# Designing a minibinder against a Rokubacteria DUF4157 protein

Target sequence: MMTTVDESELRSFLHEHTPKWITEQEASLRVIAFPLTSELHERLAPFFGDTLADARISSVPMSSPAWYSDLLGRGVDQRDLLDFSNLVAITFNTAVNLLPDAPEPTMGLLFHEFVHVLQYRLLGVQEFARRYVDGWLAGKGFLDRPDLRYVSIPLERQAYDLQARFAAAPDSAFSVEAALQQETATA

Starting binder sequence: MKNKKYIRLKYYKNAKGEVVAVQLTLFDEDGNEVAWLSADDVEKAKKIAKELIEEYGDIDEIEELT

In silico complex, binder last:
């Protein structure tokens, strides 16, 4: 007889294991990742300053956490588990990975992922993961619309909002760090 | 006092007036946000708005912001 995992147990499990998984992925990806080109640094410096100095980009296939199989075996609904294997881009602390089959990334996509690098820097991996997990779980009403659930994660909404501001006025610099800190203070 | 579901579209335009992103929010009749997304053009955003109208029903208004 399998033990059914309730929402509280799932939340606790994801809070514990997600930051470990992020740290493991960052370490693995940094072995093969490249630093940002000087051209990319110069283009983004008006928005990020030097906060991307340690950022890296890789382009390899991704898998969701291996422990997803344990959760599924314990009766967790697969739709309650974010499928990271299909994300065009994903950020693990300082390491941005781009799916190899995806088209050349736009500056907007890279901007979005670098907002995540800065969110990680401001929050730390543990707190980023906690907010990300909680944001995903809060979207439970979207089990049949994972696209809507994903974009409703508050950390993702911040990145999409700042990406849209960049896309609308790419030559009008603003501080991404200040924008993120201001949203936290006023929210 | 209005207790109706509505969709808000916020347009982000470049210097040429071209829409480069549209952010859509669906609000329920109590004013709670029940869906949010960002699309990279107006046609995609309106298609998704239509899908939400069909799925959730009773959407009375589409509010547009720039």
């Amino acid at each position: 007889m399998m033990t059914t995992v309730d929402e509280s147990e799932l939340r606790s499990f994801l809070h514990e294991h997600t930051p470990k998984w992020i740290t493991e992925q960052e370490a693995s990806l940094r072995v093969i990742a490249f630093p940002l080109t000087s051209e990319l640094h110069e283009r983004l410096a008006p928005f990020f300053g030097d906060t991307l100095a340690d950022a890296r980009i890789s382009s390899v296939p991704m898998s969701s956490p291996a422990w997803y199989s344990d959760l599924l075996g314990r009766g967790v609904d697969q739709r309650d588990l974010l499928d990271f294997s299909n994300l065009v881009a994903i950020t693990f602390n300082t390491a941005v990975n781009l799916l190899p089959d995806a088209p050349e990334p736009t500056m907007g996509l890279l901007f979005h992922e670098f907002v995540h690098v800065l969110q990680y820097r401001l929050l730390g991996v543990q707190e980023f993961a906690r907010r990300y997990v909680d944001g995903w779980l809060a979207g439970k009403g979207f089990l049949d619309r994972p696209d809507l659930r994903y974009v409703s994660i508050p950390l993702e909404r911040q990145a999409y909002d700042l990406q849209a501001r960049f896309a609308a006025a790419p030559d009008s610099a603003f501080s991404v760090e200040a924008a993120l800190q201001q949203e936290t203070a006023t929210a | 006092m209005k207790n109706k579901k509505y969709i808000r579209l916020k347009y982000y335009k470049n210097a040429k007036g071209e829409v480069v992103a549209v952010q859509l929010t669906l609000f329920d009749e109590d004013g709670n946000e029940v869906a949010w997304l960002s699309a990279d053009d107006v046609e995609k955003a309106k298609k998704i708005a239509k899908e939400l109208i069909e799925e959730y029903g009773d959407i009375d208004e589409i509010e547009e912001l720039t």

The target was a DUF4157 domain-containing protein from unclassified Candidatus Rokubacteria, possibly just one domain of it. The 66-residue binder lay against a mostly helical site, with three strands facing it. Binder A35 and L37 rested on target F142 and L148, while W36 covered target V151, R157 and Y160. Binder Y12, V20 and A21 met the target stretch from A164 to A168. Binder Y12 and Q23 formed hydrogen bonds to target D161, and E33 formed a salt bridge with target R157.

All structures and outcomes here were computed, and none was measured. Each candidate was compared with the parent sequence, meaning the best design up to that point.

## The central strands

The first candidate carried N3→D/S38→P/Y56→F, and predicted binding was improved. Serine 38 had rested on target Y160 alone, whereas proline also reached V151. In the binder's helix, Y56 had only grazed target F142, but phenylalanine settled against both F142 and L148. Position 3 made no lasting contact in either form. Binder L52 and E55 picked up target L148 and R145 respectively, while Y12 let go of R165. Less polar side chains plausibly suited these hydrophobic surfaces, although no single edit could be credited. All three entered the parent sequence.

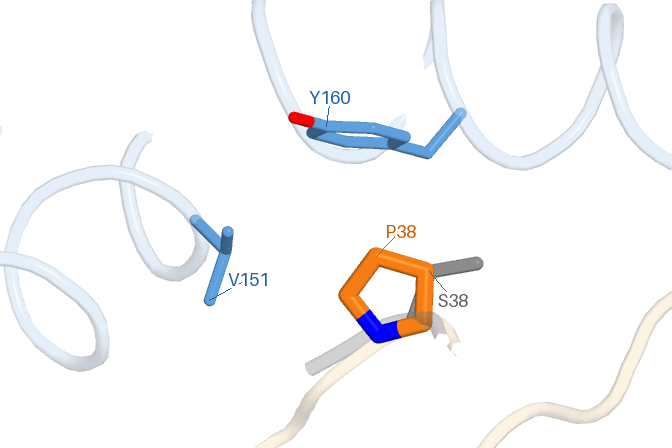
S38→P beside target V151 and Y160, with the old side chain in gray, the new one in orange and target residues in blue. Dashes in these pictures mark polar contacts in a single prediction; the text counts only contacts that most of the models share.

W36→F was predicted to diminish binding sharply. The tryptophan in the third strand had spanned target V151, R157 and Y160, and with phenylalanine the binder could not be placed reliably. The smaller ring probably covered too little of that surface, and the edit was dropped.

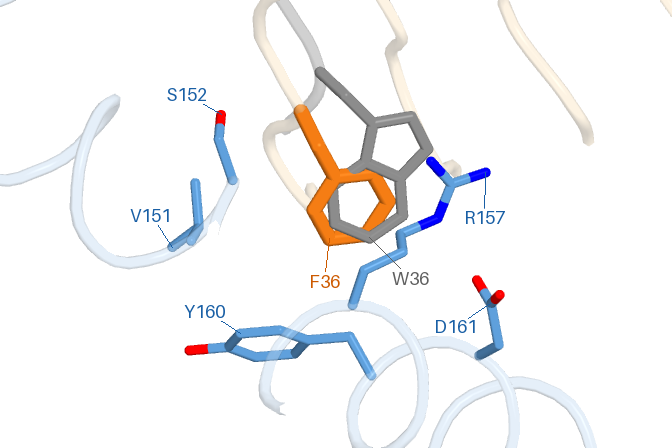
W36→F among target V151, S152, R157, Y160 and D161.

With Q23→H in the second strand, predicted binding was greatly improved. Histidine kept glutamine's hydrogen bond to target D161 and added close packing against Y160 and D161, though binder L52 lost touch with target L148. A flat ring with polar nitrogens seemed well matched to an aromatic residue lying beside an acid. H23 was carried forward.

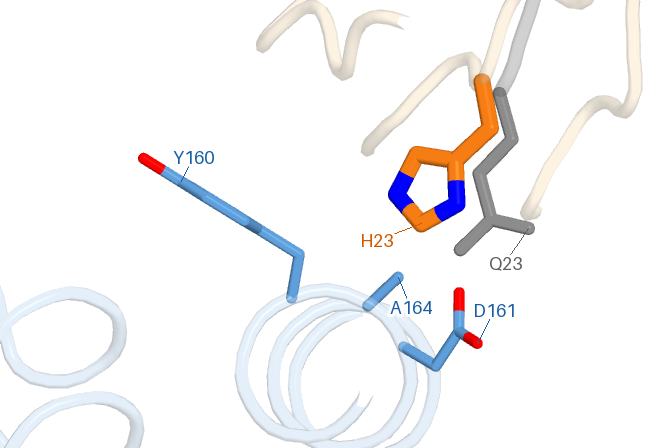
Q23→H near target Y160, D161 and A164.

W36→F was then tried on the new parent sequence, and predicted binding was again much reduced. This time the model placed the binder: phenylalanine touched the same target residues as tryptophan and added a backbone hydrogen bond to S152, while binder A21 came away from target A164. Reaching the same neighbors was apparently no substitute for the broader indole ring, so W36 stayed.

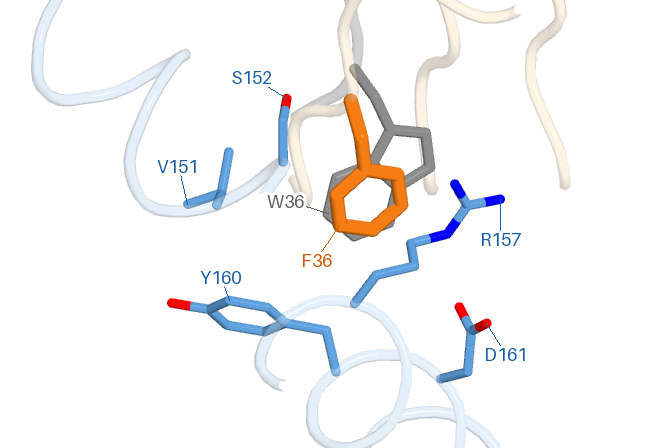
W36→F with target V151, S152, R157, Y160 and D161 around it.

## The salt bridges and the first strand

E33→D/P38→G/E55→A reduced predicted binding severely and left no dependable model of the complex. In the parent sequence, loop residue E33 paired with target R157, helix residue E55 paired with target R145, and P38 lay on V151 and Y160. The edits shortened one acid, removed the other and gave up the proline ring. Any of these could have mattered, and none was kept.

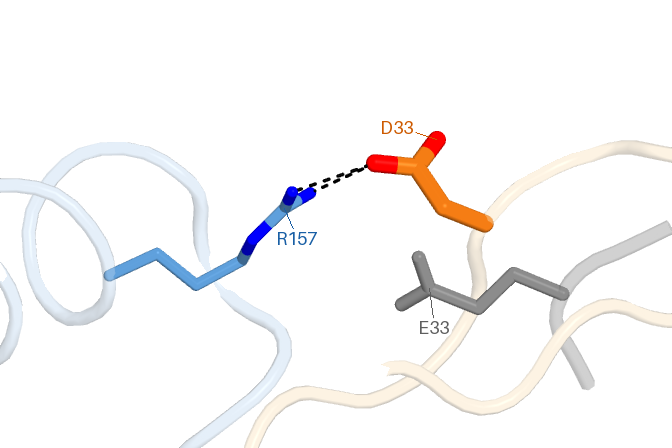
E33→D next to target R157.

The single edit Y12→A also brought a large reduction in predicted binding. This first-strand tyrosine had lain against target A164 and, in the current parent sequence, R165 again. With alanine, the binder's position became uncertain. A methyl group presumably could not replace the ring's reach across that helix, and Y12 was retained.

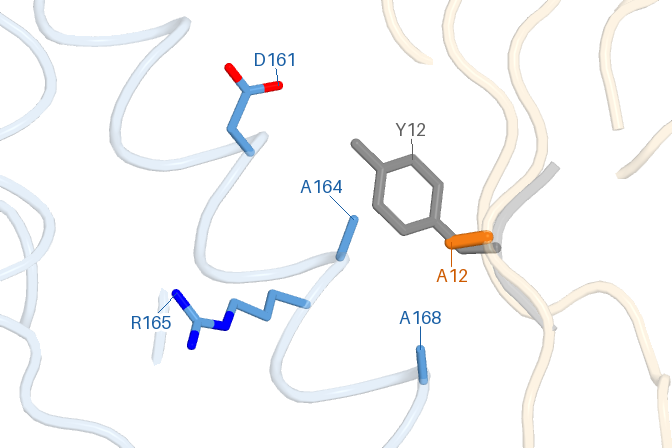
Y12→A facing target D161, A164, R165 and A168.

Predicted binding was much reduced for A15→R/P38→G/E55→V, which yielded no trustworthy binding geometry. Loop residue A15 had only brushed target A168. As in the earlier candidate with glycine at 38, both the proline's packing and the acid facing target R145 were removed, so their effects could not be separated. The candidate was set aside.

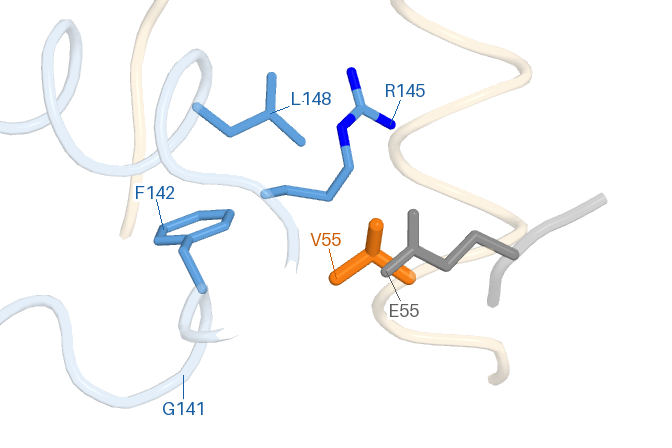
E55→V near target G141, F142, R145 and L148.

## The surface from L148 to D161

L37→A was predicted to boost binding. Leucine in the third strand had pressed against target L148, while alanine only skimmed L148 and V151. Binder E55 lost its salt bridge to target R145, and binder E51 came close to the like-charged target D147. These contacts did not explain the gain, though a smaller side chain may have let the surfaces settle together more easily. A37 joined the parent sequence.

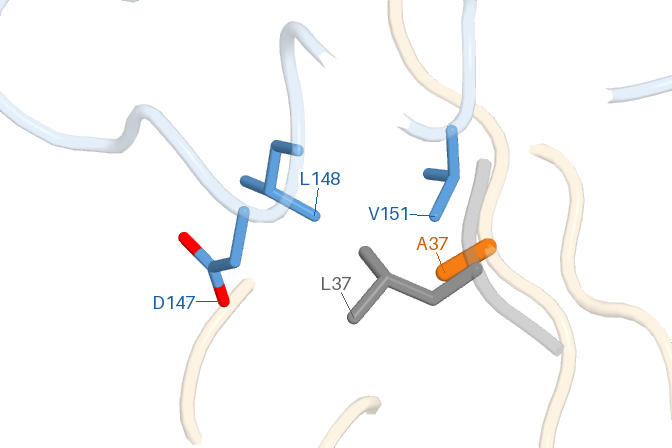
L37→A beside target D147, L148 and V151.

Next door, P38→W greatly reduced predicted binding. Tryptophan still met target V151 and Y160, as proline had, but binder H23 no longer packed against Y160. The bulky ring may have disturbed the fit around that tyrosine, and proline was kept.

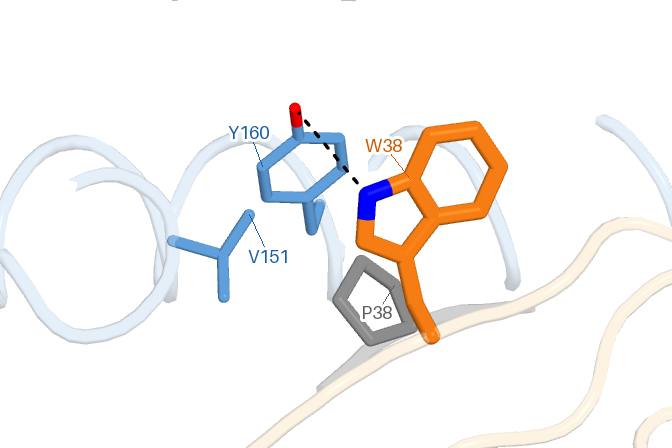
P38→W against target V151 and Y160.

H23→V/E33→R/E51→G was predicted to diminish binding heavily, and no convincing complex emerged. Valine could not supply histidine's hydrogen bond to target D161. Arginine put a positive charge where E33 had paired with target R157. Glycine removed the salt bridge that E51 by then made with target R145, along with its nearness to D147. The individual costs were unknown, and all three edits were discarded.

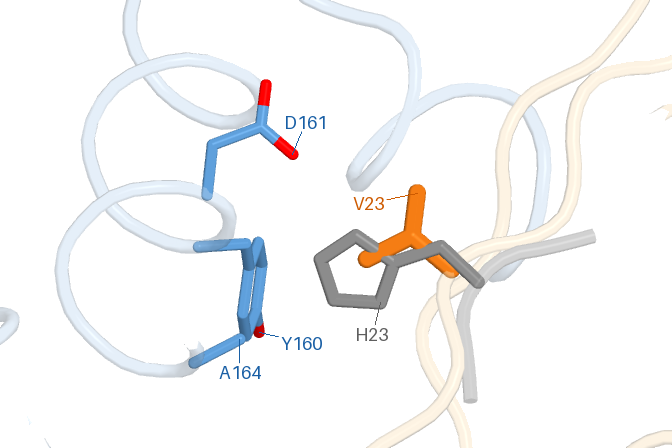
H23→V near target Y160, D161 and A164.

For A15→P/H23→V/A37→Q, predicted binding was likewise far reduced, with the binder's placement unresolved. The histidine that engaged target Y160 and D161 was again missing. Glutamine added a longer, polar group near hydrophobic target L148 and V151, and proline constrained the loop by A168. Each was a possible cause, and the parent sequence stood.

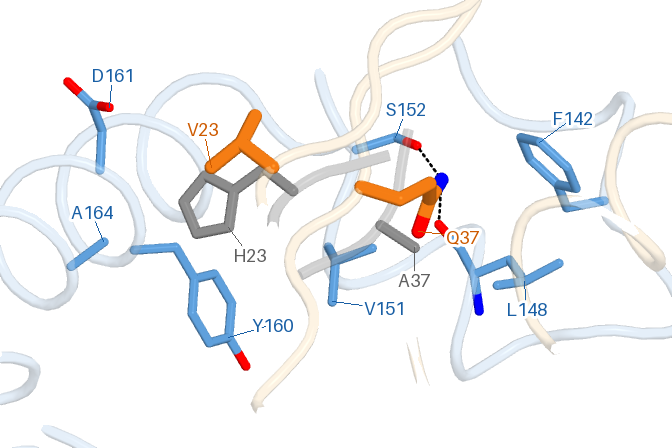
A37→Q and H23→V with target F142, L148, V151, S152, Y160, D161 and A164.

## The rim and neighboring positions

K13→R left predicted binding essentially unchanged. Both lysine and arginine made only glancing contact with target A168 from the first strand, so the exchange of one long basic side chain for another probably had little to act on. It was not adopted.

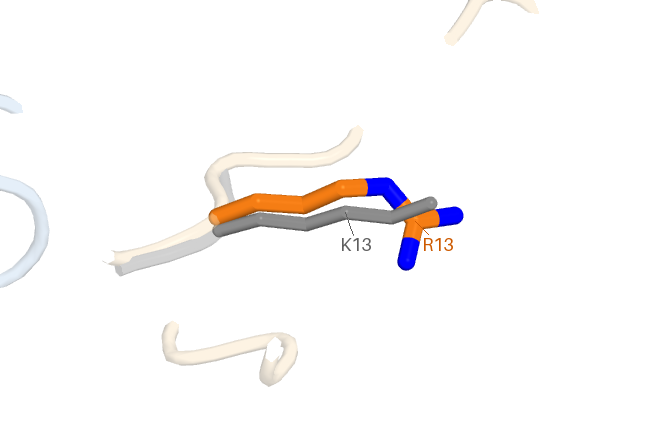
K13→R, with no target residue near enough to be drawn.

E33→P reduced predicted binding. The salt bridge to target R157 disappeared, and proline found no stable contact in its place. Binder W36 gained a backbone hydrogen bond to target S152, and E51 moved away from target D147, but these shifts did not make up the loss. The result suggested that the charge pair was useful, although proline may also have altered the loop. E33 remained.

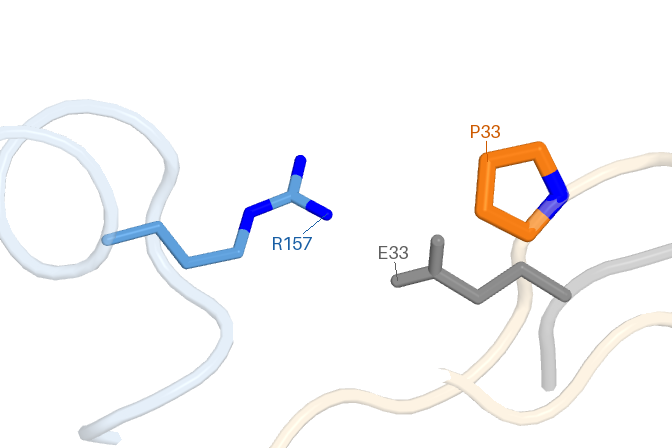
E33→P alongside target R157.

V20→T/A21→P/E51→R was predicted to diminish binding greatly and gave no reliable arrangement of the two chains. In the second strand, V20 had rested on target A167 and A168, and A21 on A164. Threonine brought a hydroxyl to that nonpolar patch, proline risked breaking the strand's backbone hydrogen bonding, and arginine reversed the charge facing target R145. No one edit could be blamed, and none was retained.

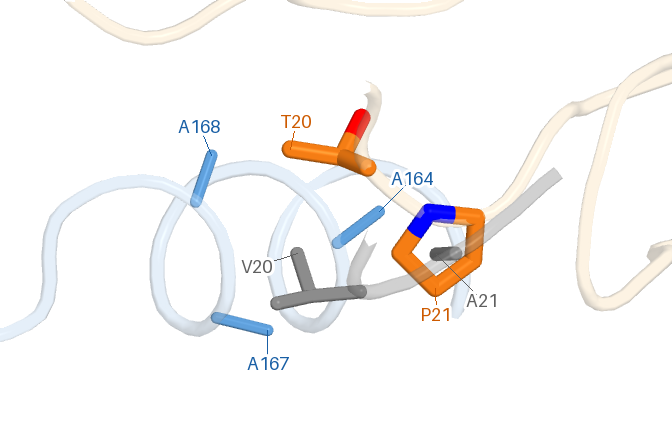
V20→T and A21→P opposite target A164, A167 and A168.

With P38→F, predicted binding was strongly reduced. Phenylalanine preserved proline's contacts with target V151 and Y160, yet binder H23 lost its packing on Y160, just as with tryptophan. Together the two candidates suggested that a large aromatic ring did not fit well here. P38 stayed.

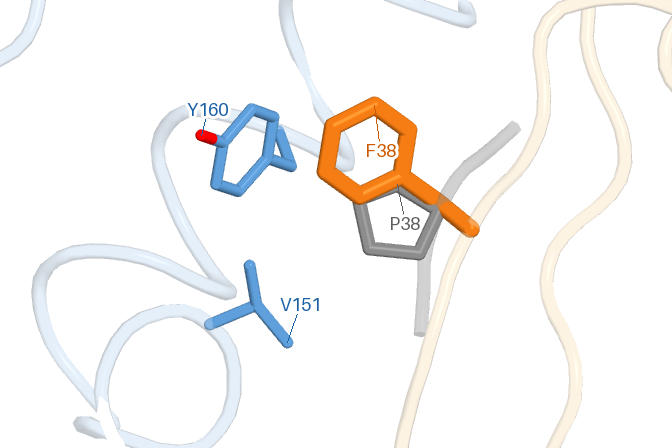
P38→F against target V151 and Y160.

Predicted binding was about the same after F56→L. Phenylalanine in the binder's helix had contacted target F142, whereas leucine contacted L143. Binder W36 also gained the backbone hydrogen bond to target S152, and E51 drew away from target D147. Either hydrophobic side chain appeared able to find a partner on this target loop, and the parent sequence kept F56.

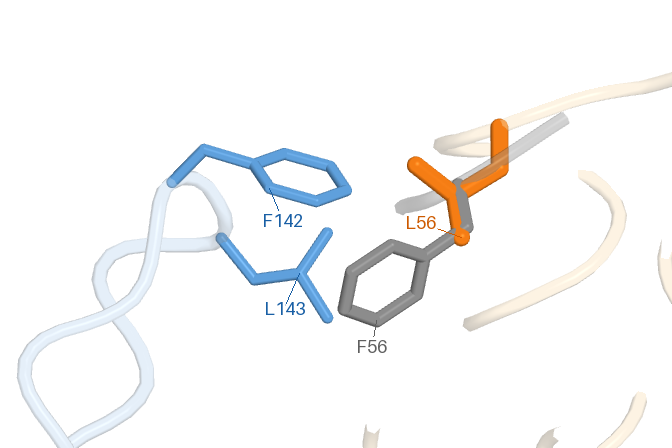
F56→L near target F142 and L143.

## The resulting interface

The best design overall carried N3→D/Q23→H/L37→A/S38→P/Y56→F. Its predicted binding was greatly improved over the start, and its interface was modelled with confidence.

Best binder sequence: MKDKKYIRLKYYKNAKGEVVAVHLTLFDEDGNEVAWAPADDVEKAKKIAKELIEEFGDIDEIEELT

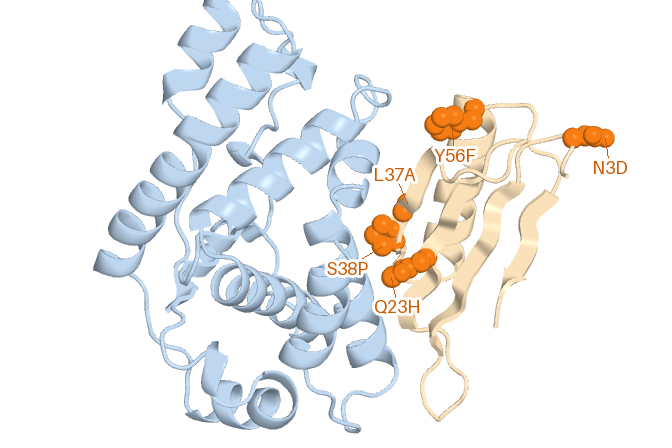
The whole final complex, with the target in pale blue, the binder in pale orange and side chains that differ from the start as orange spheres.

## What the target wants from a binder

The predictions favored an interface built around target Y160. Binder position 36 needed tryptophan's broad ring across target V151, R157 and Y160. Position 23 did best with histidine, which both packed on Y160 and hydrogen-bonded to D161. Compact side chains suited the rest of that area, with proline at 38 and alanine rather than leucine at 37.

Farther out, the predictions favored tyrosine at binder position 12 against target A164 and glutamate at 33 opposite target R157. Phenylalanine and leucine served about equally at 56. Binder V20 and A21 on the target's alanines, A35 on F142, L52 on L148 and E51 paired with R145 completed the modelled interface, though none was tested alone.

The changes the predictions most clearly disfavored were shrinking binder W36 or Y12, placing a large aromatic at 38, and replacing E33 with proline. Valine at 23, glycine at 38 and arginine opposite the target's arginines also appeared only in candidates with much reduced predicted binding, but always alongside other edits.